# An antibody Fv against a bacterial spore coat protein

The starting design is an antibody Fv whose heavy-chain loops lie across a largely hydrophobic helical face of a bacterial spore coat protein. All structures here are computed, and every gain or loss in binding is a prediction, not a measurement.

Target sequence: MTMQRFALHETMETHELLNLKTVNLLKSKLMQGVVFDQDLKQLLEKDVQQSLIDIQDLQRLLASTRTDKEGAEMNEQ

Starting design: VH: QVQLVESGPALVKPTQTLTLTCSFSGFSLSNPLNLLSWIRQPPGKALEWLALIIFDDMKLYSSSLKTRLTISKDTSKSQVVLTMTNMDPVDTATYYCARLRFDILLLPFYFDLWGRGTLVTVSS VL: QPVLTQPPSASGTPGQRVTISCSGSSSYMGRVAISWYQQVPGTAPKLLIYGNNNRPSGVPDRFSGSKSATSASLAISGLQSEDEADYYCAASDSSGGSPIVFGGGTKLTVL

Structure prediction before any mutation:
């Protein structure tokens, strides 16, 4: 089977989504450390676990396309 | 190179407001994995976390001190500012600015870079 | 009631292996990652260990970390005179209203 090929904009859009999920993961982890309500803690834990899955899936998707260096630097500024 | 420098008054009177500035260089707060935090240490006592700020201005405060603390950033000056109201002699401490990192794969937060600290004495 | 408890002091002789403990309830310790900091008197803390057992570059491999159900440990092998310092553990996911909580610190004396 041929490897998938991303158009440049699809690679960029995928990295933007990866960045969004990374920020969401960061914020959910921070909020877990300060909330007292157990139901809210559980919702934050579910969000953390789903965000990890999404990040892994997006990383796997990028790895199944041609080599691309653009997205590796999106948040380094 | 990569550094943090605290500045502010060495002496504050009870009831006054403390303002501390952290000047940072060699990294950017626009990177969401770089967080900036304040920690204090009373003489001979343990470290106590105070506040943090992230790239999009989300702020967190120690719950016991939340009503007295304000953290803000000025990206044009590469500075983060902490304000603490109604100072009391028990607030005498060395105040540190520190970079808090988040490792997305391991999920821990940790302080990988600390300023040298600034001693603030609260006395009449 | 401190969330993380450290012994106030520890000691050893050069060349020995010393461990410093950081204890908490089993439910809390099962949910948090531990970092360790060295503070030489008069200086700022320095990161030694993060994520229970990860050593940043520049930290000698004679420093190591581990974690069990109720405690975390910092181990220092081949103890040297410059290891005399205060050592703090910290948790990154506190349920006490702070995202970061520090232990009370342990003063290590090298005899």
């Amino acid at each position: 089977m041929t490897m998938q090929r991303f158009a440049l904009h699809e690679t960029m859009e995928t990295h933007e989504l990866l960045n969004l999920k990374t920020v969401n993961l960061l914020k959910s982890k921070l909020m877990q450390g300060v909330v007292f309500d157990q139901d809210l803690k559980q919702l934050l834990e579910k969000d953390v676990q789903q965000s990890l899955i999404d990040i892994q899936d997006l990383q796997r998707l990028l790895a199944s396309t041609r080599t691309d260096k653009e997205g590796a630097e999106m948040n380094e500024q | 190179q990569v550094q943090l420098v605290e500045s502010g008054p060495a002496l504050v009177k009870p009831t006054q407001t403390l303002t501390l500035t952290c000047s940072f260089s060699g990294f950017s707060l626009s990177n969401p994995l770089n967080l900036l935090s304040w920690i204090r240490q009373p003489p001979g006592k343990a470290l106590e976390w105070l506040a943090l700020i992230i790239f999009d201005d989300m702020k967190l405060y120690s719950s016991s001190l939340k009503t007295r603390l304000t953290i803000s950033k000025d990206t044009s000056k590469s500075q983060v500012v902490l304000t603490m109201t109604n100072m009391d002699p028990v607030d005498t401490a060395t105040y540190y600015c520190a970079r808090l990192r988040f490792d997305i794969l391991l999920l821990p937060f940790y302080f990988d870079l600390w300023g040298r600290g600034t001693l603030v004495t609260v006395s009449s | 009631q401190p969330v993380l408890t450290q012994p106030p002091s520890a000691s050893g002789t050069p060349g020995q292996r010393v461990t410093i403990s950081c204890s908490g309830s089993s439910s809390y310790m099962g949910r948090v990652a531990i970092s360790w900091y060295q503070q030489v008197p008069g200086t700022a803390p320095k990161l030694l260990i993060y994520g229970n057992n990860n050593r940043p570059s520049g930290v000698p491999d004679r420093f190591s970390g581990s974690k069990s159900a109720t405690s975390a440990s910092l181990a220092i092998s081949g103890l040297q005179s410059e290891d005399e310092a205060d050592y703090y553990c910290a948790a990154s996911d506190s349920s006490g209203g702070s995202p970061i909580v520090f232990g009370g610190g342990t003063k290590l004396t090298v005899l």

The prefixes H: and L: mark the antibody's heavy and light chains, and unprefixed residues belong to the target. Numbering runs sequentially along each chain and follows no antibody scheme.

From CDR-H1, H:Pro32 rests on Val23 and H:Leu35 on Leu26 and Leu30. CDR-H2 covers Val23, Lys27, Leu30, Met31 and Val34, with a salt bridge from H:Asp56 to Lys27. In CDR-H3, H:Phe102 lies against Leu25, Leu26 and Lys29, and H:Phe109 against Leu26, Lys29 and Leu30. CDR-L3 meets Val34 through L:Pro99. Each variant is made from the running best, initially this design, and compared with it.

## The helical face from Val23 to Leu30

The first variant changes H:serine 28 to asparagine, H:proline 32 to serine, H:leucine 52 to tyrosine and L:serine 94 to threonine, and it ranks far worse. No reliable binding arrangement emerges, so the new contacts cannot be read. H:Pro32 and H:Leu52 give nonpolar cover to Val23 and Leu30, which a small hydroxyl side chain and a bulky phenol may not reproduce.

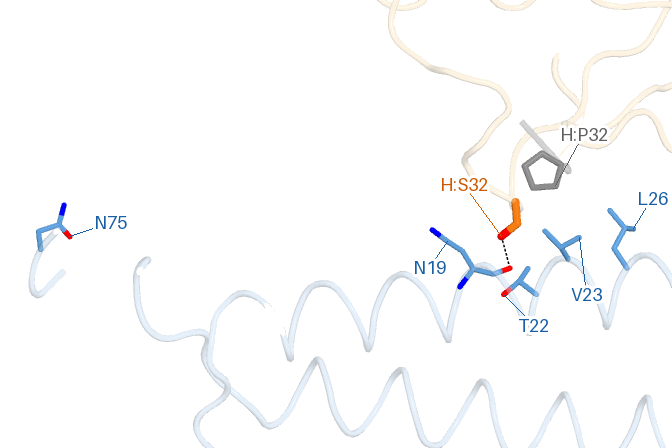
H:proline 32 to serine near Thr22, Val23 and Leu26, with the old side chain gray, the new one orange and target residues blue. Dashes in these pictures mark polar contacts in a single prediction; only those that persist from model to model count as bonds in the text.

Changing H:serine 28 to tyrosine, H:leucine 33 to valine and H:phenylalanine 109 to leucine ranks worse, again with an uncertain placement. In the starting design H:Ser28 has no lasting contact and H:Leu33 only grazes Thr22. The loss of the broad H:Phe109 ring, spanning Leu26, Lys29 and Leu30, is therefore the likeliest cause.

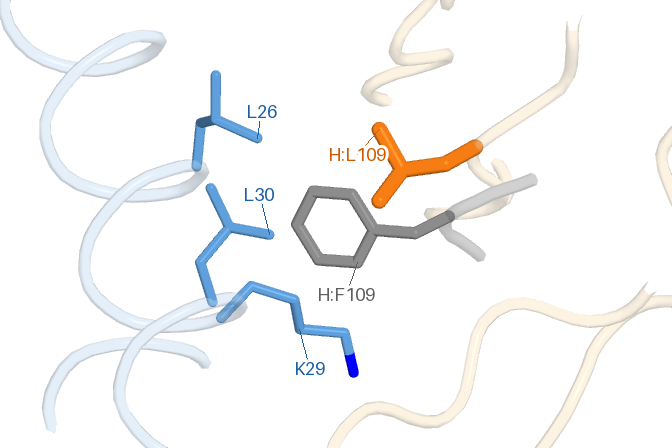
H:phenylalanine 109 to leucine beside Leu26, Lys29 and Leu30.

## CDR-L3, Lys29 and the turn at Gly33

With L:serine 92 to glutamate and L:glycine 97 to alanine, the design ranks better. The serine has no stable partner, whereas L:Glu92 forms a salt bridge with Lys29, plausibly complementing the rings that lie along that lysine. L:Ala97 only brushes Gly33 and Phe36, while L:Gly96 gains a backbone hydrogen bond to Gly33. Neither substitution is isolated, and both enter the running best.

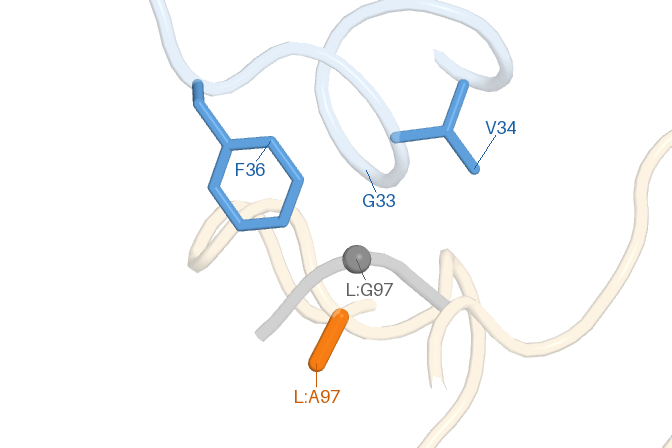
L:glycine 97 to alanine beside Gly33, Val34 and Phe36.

A variant carrying H:phenylalanine 102 to proline, H:leucine 107 to histidine and L:glycine 96 to tyrosine ranks far worse. Its position on the target is unresolved. It gives up the ring over Leu25, Leu26 and Lys29, puts a polar group where leucine meets Leu25 and Leu52, and enlarges the glycine bonded to Gly33. Any of these could be costly.

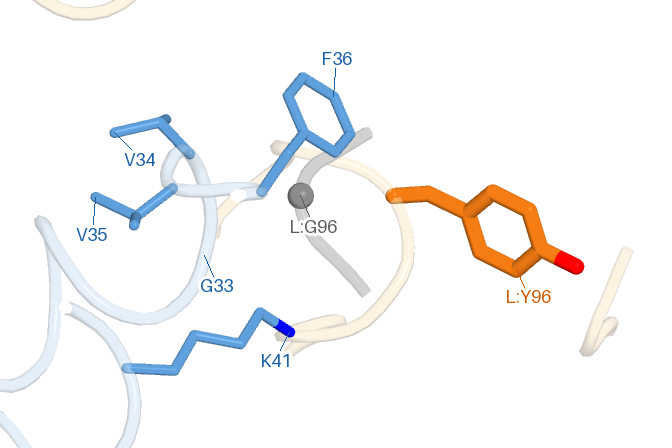
L:glycine 96 to tyrosine near Gly33, Val34, Phe36 and Lys41.

## CDR-H3 and its neighbors along the helix

Together, H:leucine 52 to tyrosine, H:phenylalanine 102 to threonine, H:isoleucine 104 to valine and L:serine 95 to valine rank far worse. No dependable complex is predicted. Threonine offers much less surface than H:Phe102, and valine shortens the side chain that meets Thr22. The tyrosine facing Leu30 also recurs from the first variant, so the cause is ambiguous.

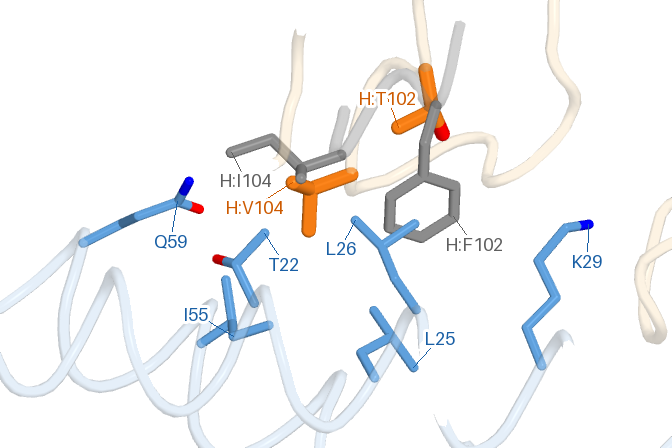
H:isoleucine 104 to valine and H:phenylalanine 102 to threonine near Thr22, Leu25, Leu26 and Lys29.

Next come H:proline 32 to tyrosine, H:leucine 105 to phenylalanine, H:phenylalanine 109 to arginine and L:serine 94 to lysine, which rank worse. H:Arg109 retains only Leu30, and H:Phe102 slips off Leu25 and Lys29. H:Tyr32 adds Thr22, while H:Phe105 finds no steady partner. L:Lys94 gains a salt bridge with Glu45 but brings positive charge close to Lys29. The new contacts apparently fail to repay the disrupted hydrophobic center.

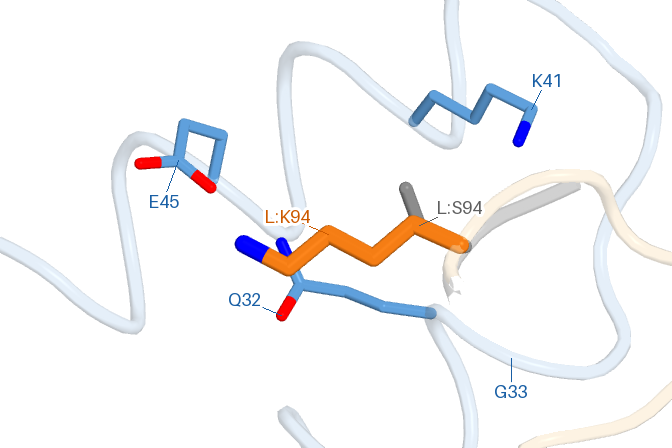
L:serine 94 to lysine among Gln32, Gly33, Lys41 and Glu45.

The design also ranks worse with H:leucine 52 to methionine, H:tyrosine 61 to histidine and H:phenylalanine 109 to serine. Methionine keeps the Leu30 contact, and histidine skims Val34 as tyrosine does. H:Ser109, probably too short, loses all of the ring's contacts. H:Leu107 also leaves Leu25, and the bond from L:Gly96 to Gly33 disappears.

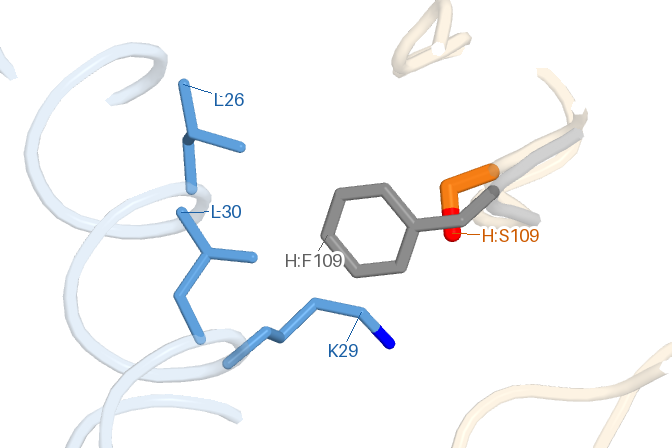
H:phenylalanine 109 to serine opposite Leu26, Lys29 and Leu30.

## Around Leu30 and Val34

Substituting H:isoleucine 54 to valine, H:proline 108 to leucine, L:serine 94 to leucine and L:proline 99 to phenylalanine leaves the ranking about the same. The shorter H:Val54 loosens its hold on Lys27, while L:Phe99 settles against Leu30, which proline only grazes. H:Leu108 stays off the target, and L:Leu94 preserves a backbone hydrogen bond to Lys41. Gains and losses may cancel, and nothing is carried forward.

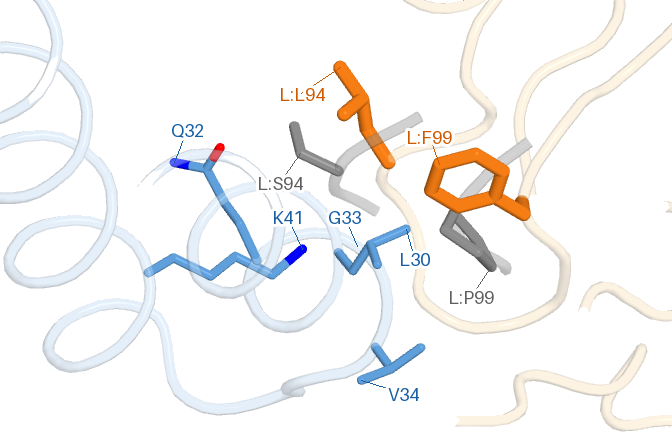
L:serine 94 to leucine and L:proline 99 to phenylalanine near Leu30, Gly33, Val34 and Lys41.

Pairing H:proline 32 to aspartate with H:leucine 52 to tyrosine ranks far worse. As in both earlier variants with H:Tyr52, the antibody finds no convincing position, which suggests that the ring crowds the space by Leu30. A carboxylate facing the nonpolar Val23 may add its own penalty.

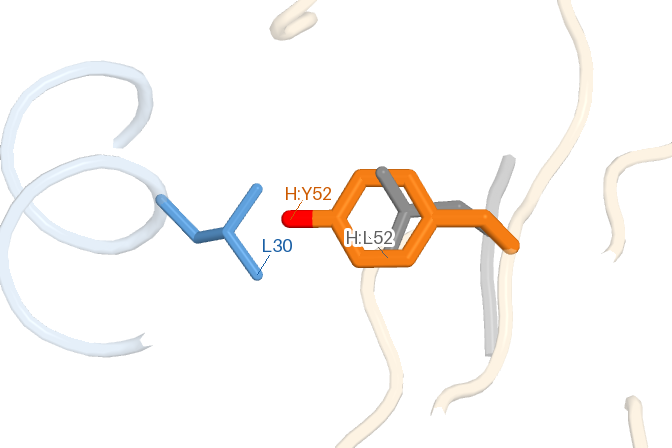
H:leucine 52 to tyrosine beside Leu30.

The combination of H:proline 32 to histidine, L:serine 95 to arginine, L:glycine 96 to proline and L:serine 98 to lysine ranks worse. H:His32 still meets Val23, and L:Lys98 keeps a backbone bond to Gly33. L:Pro96, which has no amide hydrogen, loses glycine's bond to that residue. L:Arg95 lies loosely by Lys41, where added positive charge may be unwelcome.

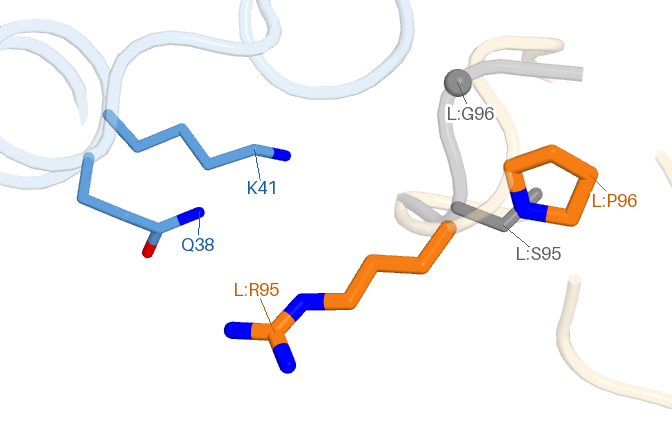
L:glycine 96 to proline and L:serine 95 to arginine near Gln38 and Lys41, with the old binder laid onto the new pose.

A variant with H:proline 108 to valine, L:serine 95 to glycine and L:proline 99 to isoleucine ranks better. L:Ile99 fits against Leu30, Gly33 and Val34, all only lightly touched by proline, so a branched nonpolar side chain seems to suit this spot. H:Val108 makes no lasting contact and L:Gly95 only faint ones, though either could alter loop shape. H:Ile54 gains Leu30 as H:Leu52 loosens from it, and H:Leu107 reaches Val48. All three substitutions join the running best.

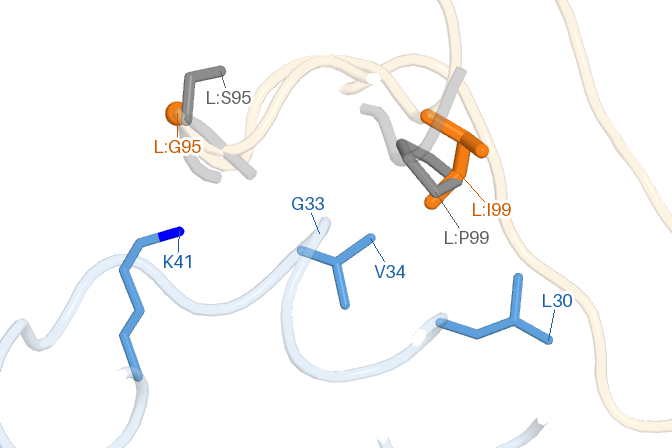
L:proline 99 to isoleucine and L:serine 95 to glycine near Leu30, Gly33, Val34 and Lys41.

## The patch around Leu26, Lys27 and Leu30

Introducing H:phenylalanine 109 to leucine and L:serine 98 to aspartate ranks far worse. H:Leu109 holds Lys29 but misses Leu26 and Leu30, and L:Asp98 loses serine's faint touch on Gly33. H:Leu35 and H:Ile54 also come away from Leu30, and H:Leu60 from Val34. Hydrophobicity alone seems insufficient at H:109, where the ring may support its neighbors too.

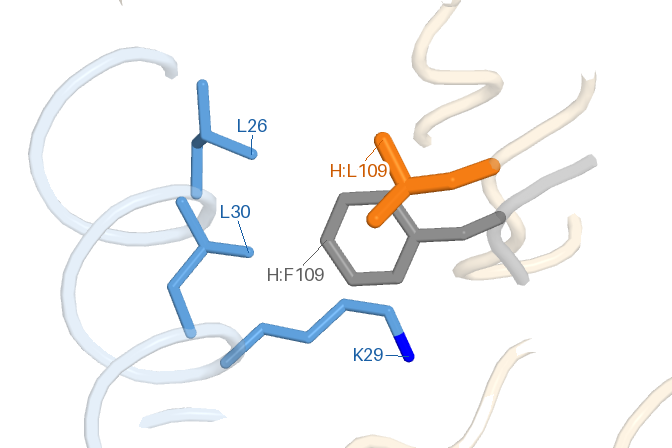
H:phenylalanine 109 to leucine against Leu26, Lys29 and Leu30.

After H:methionine 58 to isoleucine and L:serine 94 to valine, the design ranks worse. Methionine stretches across Lys27, Leu30 and Met31, but the shorter, branched isoleucine keeps only Lys27. Since L:Val94 retains the backbone bond to Lys41, lost reach at H:58 is the more likely explanation.

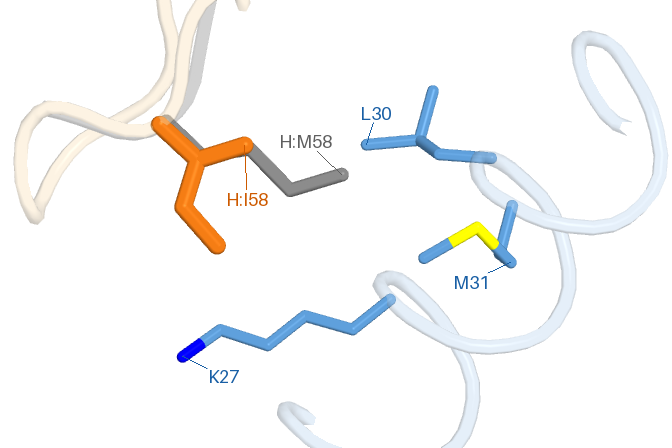
H:methionine 58 to isoleucine near Lys27, Leu30 and Met31.

The set of H:leucine 52 to arginine, H:phenylalanine 109 to serine, L:aspartate 93 to glycine and L:isoleucine 99 to serine ranks far worse. Neither serine engages the target, so Leu30 loses cover from both chains, and L:Gly93 drops a light contact with Gly33. H:Arg52 grazes Leu30 as leucine does, but sets a charge beside it. This loss of nonpolar cover plausibly explains the fall.

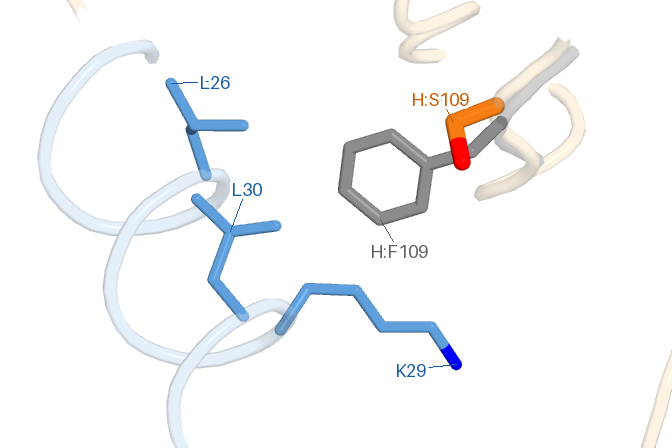
H:phenylalanine 109 to serine near Leu26, Lys29 and Leu30.

With H:isoleucine 54 to tryptophan and L:alanine 97 to valine, the variant ranks worse. Tryptophan adds Leu26 to isoleucine's contacts with Lys27 and Leu30, and L:Val97 gains a backbone bond to Gly33. However, H:Leu35 loses Leu30, H:Phe55 loses Val23 and H:Leu60 loses Val34. The large indole may win its contacts by displacing its neighbors.

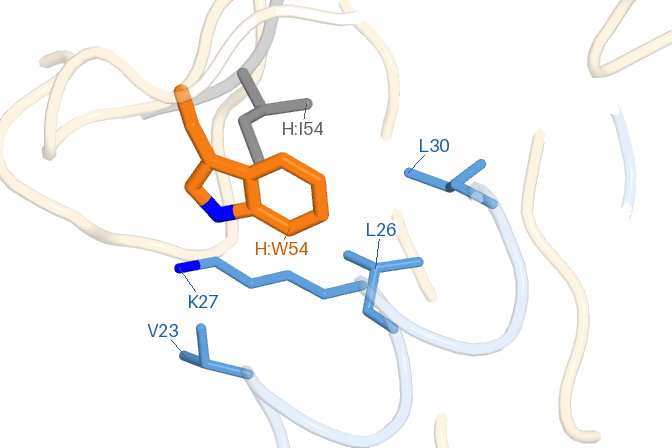
H:isoleucine 54 to tryptophan among Val23, Leu26, Lys27 and Leu30.

## Across the interface from Val23 to Lys41

Combining H:proline 32 to aspartate, H:leucine 107 to tryptophan, L:serine 94 to leucine and L:glycine 95 to asparagine ranks far worse. H:Asp32 abandons Val23, and H:Trp107 keeps Leu25 and Val48 but trades Leu52 for Lys29. L:Asn95 touches the target only lightly. L:Leu94 loses the Lys41 bond, although it keeps that bond in an earlier variant, and L:Ile99 leaves Gly33 and Val34. The losses are too widespread to assign to one substitution.

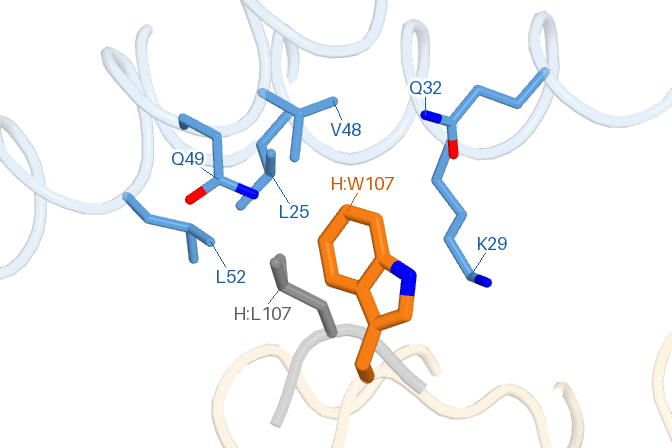
H:leucine 107 to tryptophan near Leu25, Lys29, Val48 and Leu52.

Changing H:proline 32 to isoleucine, H:leucine 35 to aspartate and H:phenylalanine 109 to aspartate ranks far worse, and the predicted placement is unreliable. Isoleucine keeps a nonpolar group at the position facing Val23, but both aspartates replace side chains covering Leu26 and Leu30. Burying carboxylates there would strip them of water, a cost that nearby lysines probably cannot offset.

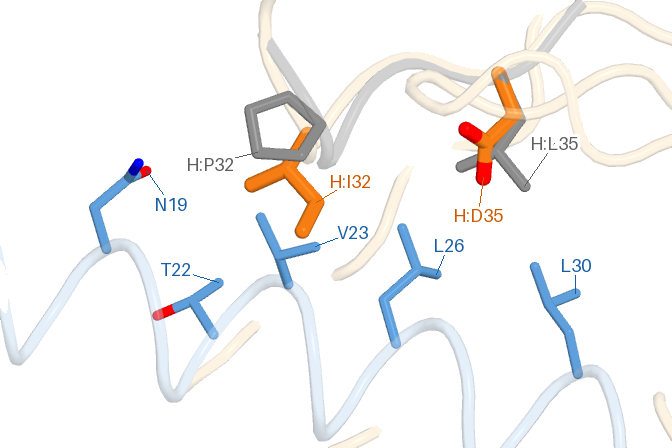
H:proline 32 to isoleucine and H:leucine 35 to aspartate near Val23, Leu26 and Leu30, with the variant laid onto the earlier design's pose.

A variant with H:leucine 60 to valine, H:leucine 105 to proline, L:serine 94 to glycine and L:alanine 97 to glycine ranks better. H:Val60 preserves the contacts with Leu30 and Val34, while H:Pro105 and L:Gly97 remain peripheral. H:Leu52 regains Leu30 and H:Ile104 gains Leu25, but the Lys41 bond from L:94 is lost and L:Ile99 releases Gly33 and Val34. The contacts do not clearly explain the gain. All four substitutions are kept.

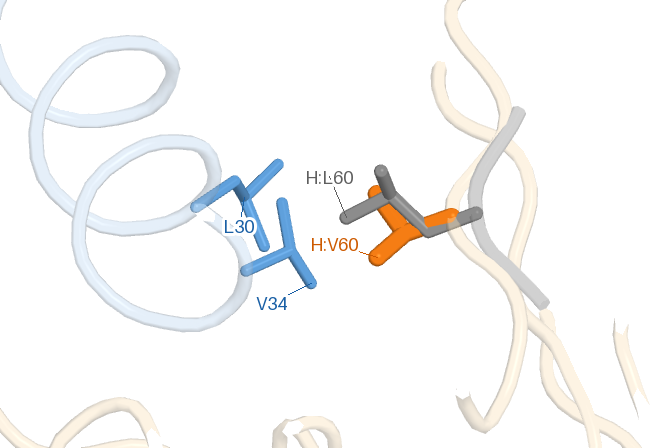
H:leucine 60 to valine beside Leu30 and Val34.

## The assembled interface

This last variant is the best overall and ranks far better than the start in predicted binding, with moderate confidence in its modelled interface. It carries H:Val60, H:Pro105, H:Val108, L:Glu92, L:Gly94, L:Gly95 and L:Ile99, while L:97 has returned to its original glycine.

Final design: VH: QVQLVESGPALVKPTQTLTLTCSFSGFSLSNPLNLLSWIRQPPGKALEWLALIIFDDMKVYSSSLKTRLTISKDTSKSQVVLTMTNMDPVDTATYYCARLRFDIPLLVFYFDLWGRGTLVTVSS VL: QPVLTQPPSASGTPGQRVTISCSGSSSYMGRVAISWYQQVPGTAPKLLIYGNNNRPSGVPDRFSGSKSATSASLAISGLQSEDEADYYCAAEDGGGGSIIVFGGGTKLTVL

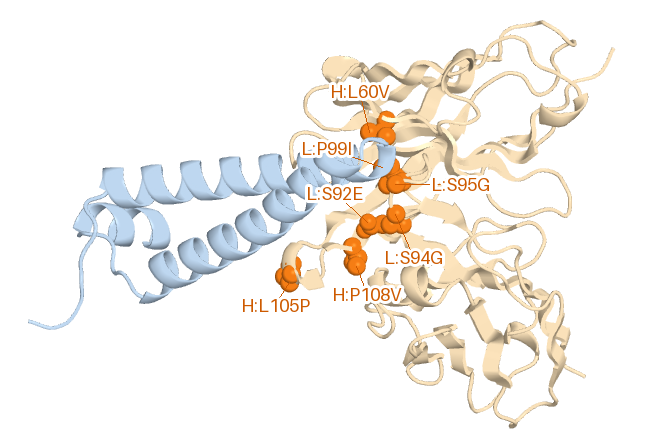
The whole final complex, with the target pale blue, the binder pale orange and side chains that differ from the start as orange spheres.

## What this target asks of a binder

The predictions favor close nonpolar cover of Leu25, Leu26 and Leu30, though no substitution is tested alone. H:Phe102 and H:Phe109 supply broad rings, and every variant replacing either ranks lower. Around them, the favored side chains are aliphatic: H:Leu35, H:Leu52, H:Ile54, H:Val60 and L:Ile99 around Leu30, with H:Ile104 and H:Leu107 at Leu25. H:Met58 provides flexible reach from Lys27 to Leu30, and H:Pro32 and H:Phe55 cover Val23.

Acidic side chains fit where they can meet a lysine's charged tip, as H:Asp56 does at Lys27 and L:Glu92 at Lys29. The best design keeps the tip of CDR-L3 small and rich in glycine beside Gly33. The predictions argue against charged or small polar residues over the hydrophobic face, extra positive charge near Lys29 or Lys41, and bulky aromatics at H:52, H:54 and H:107.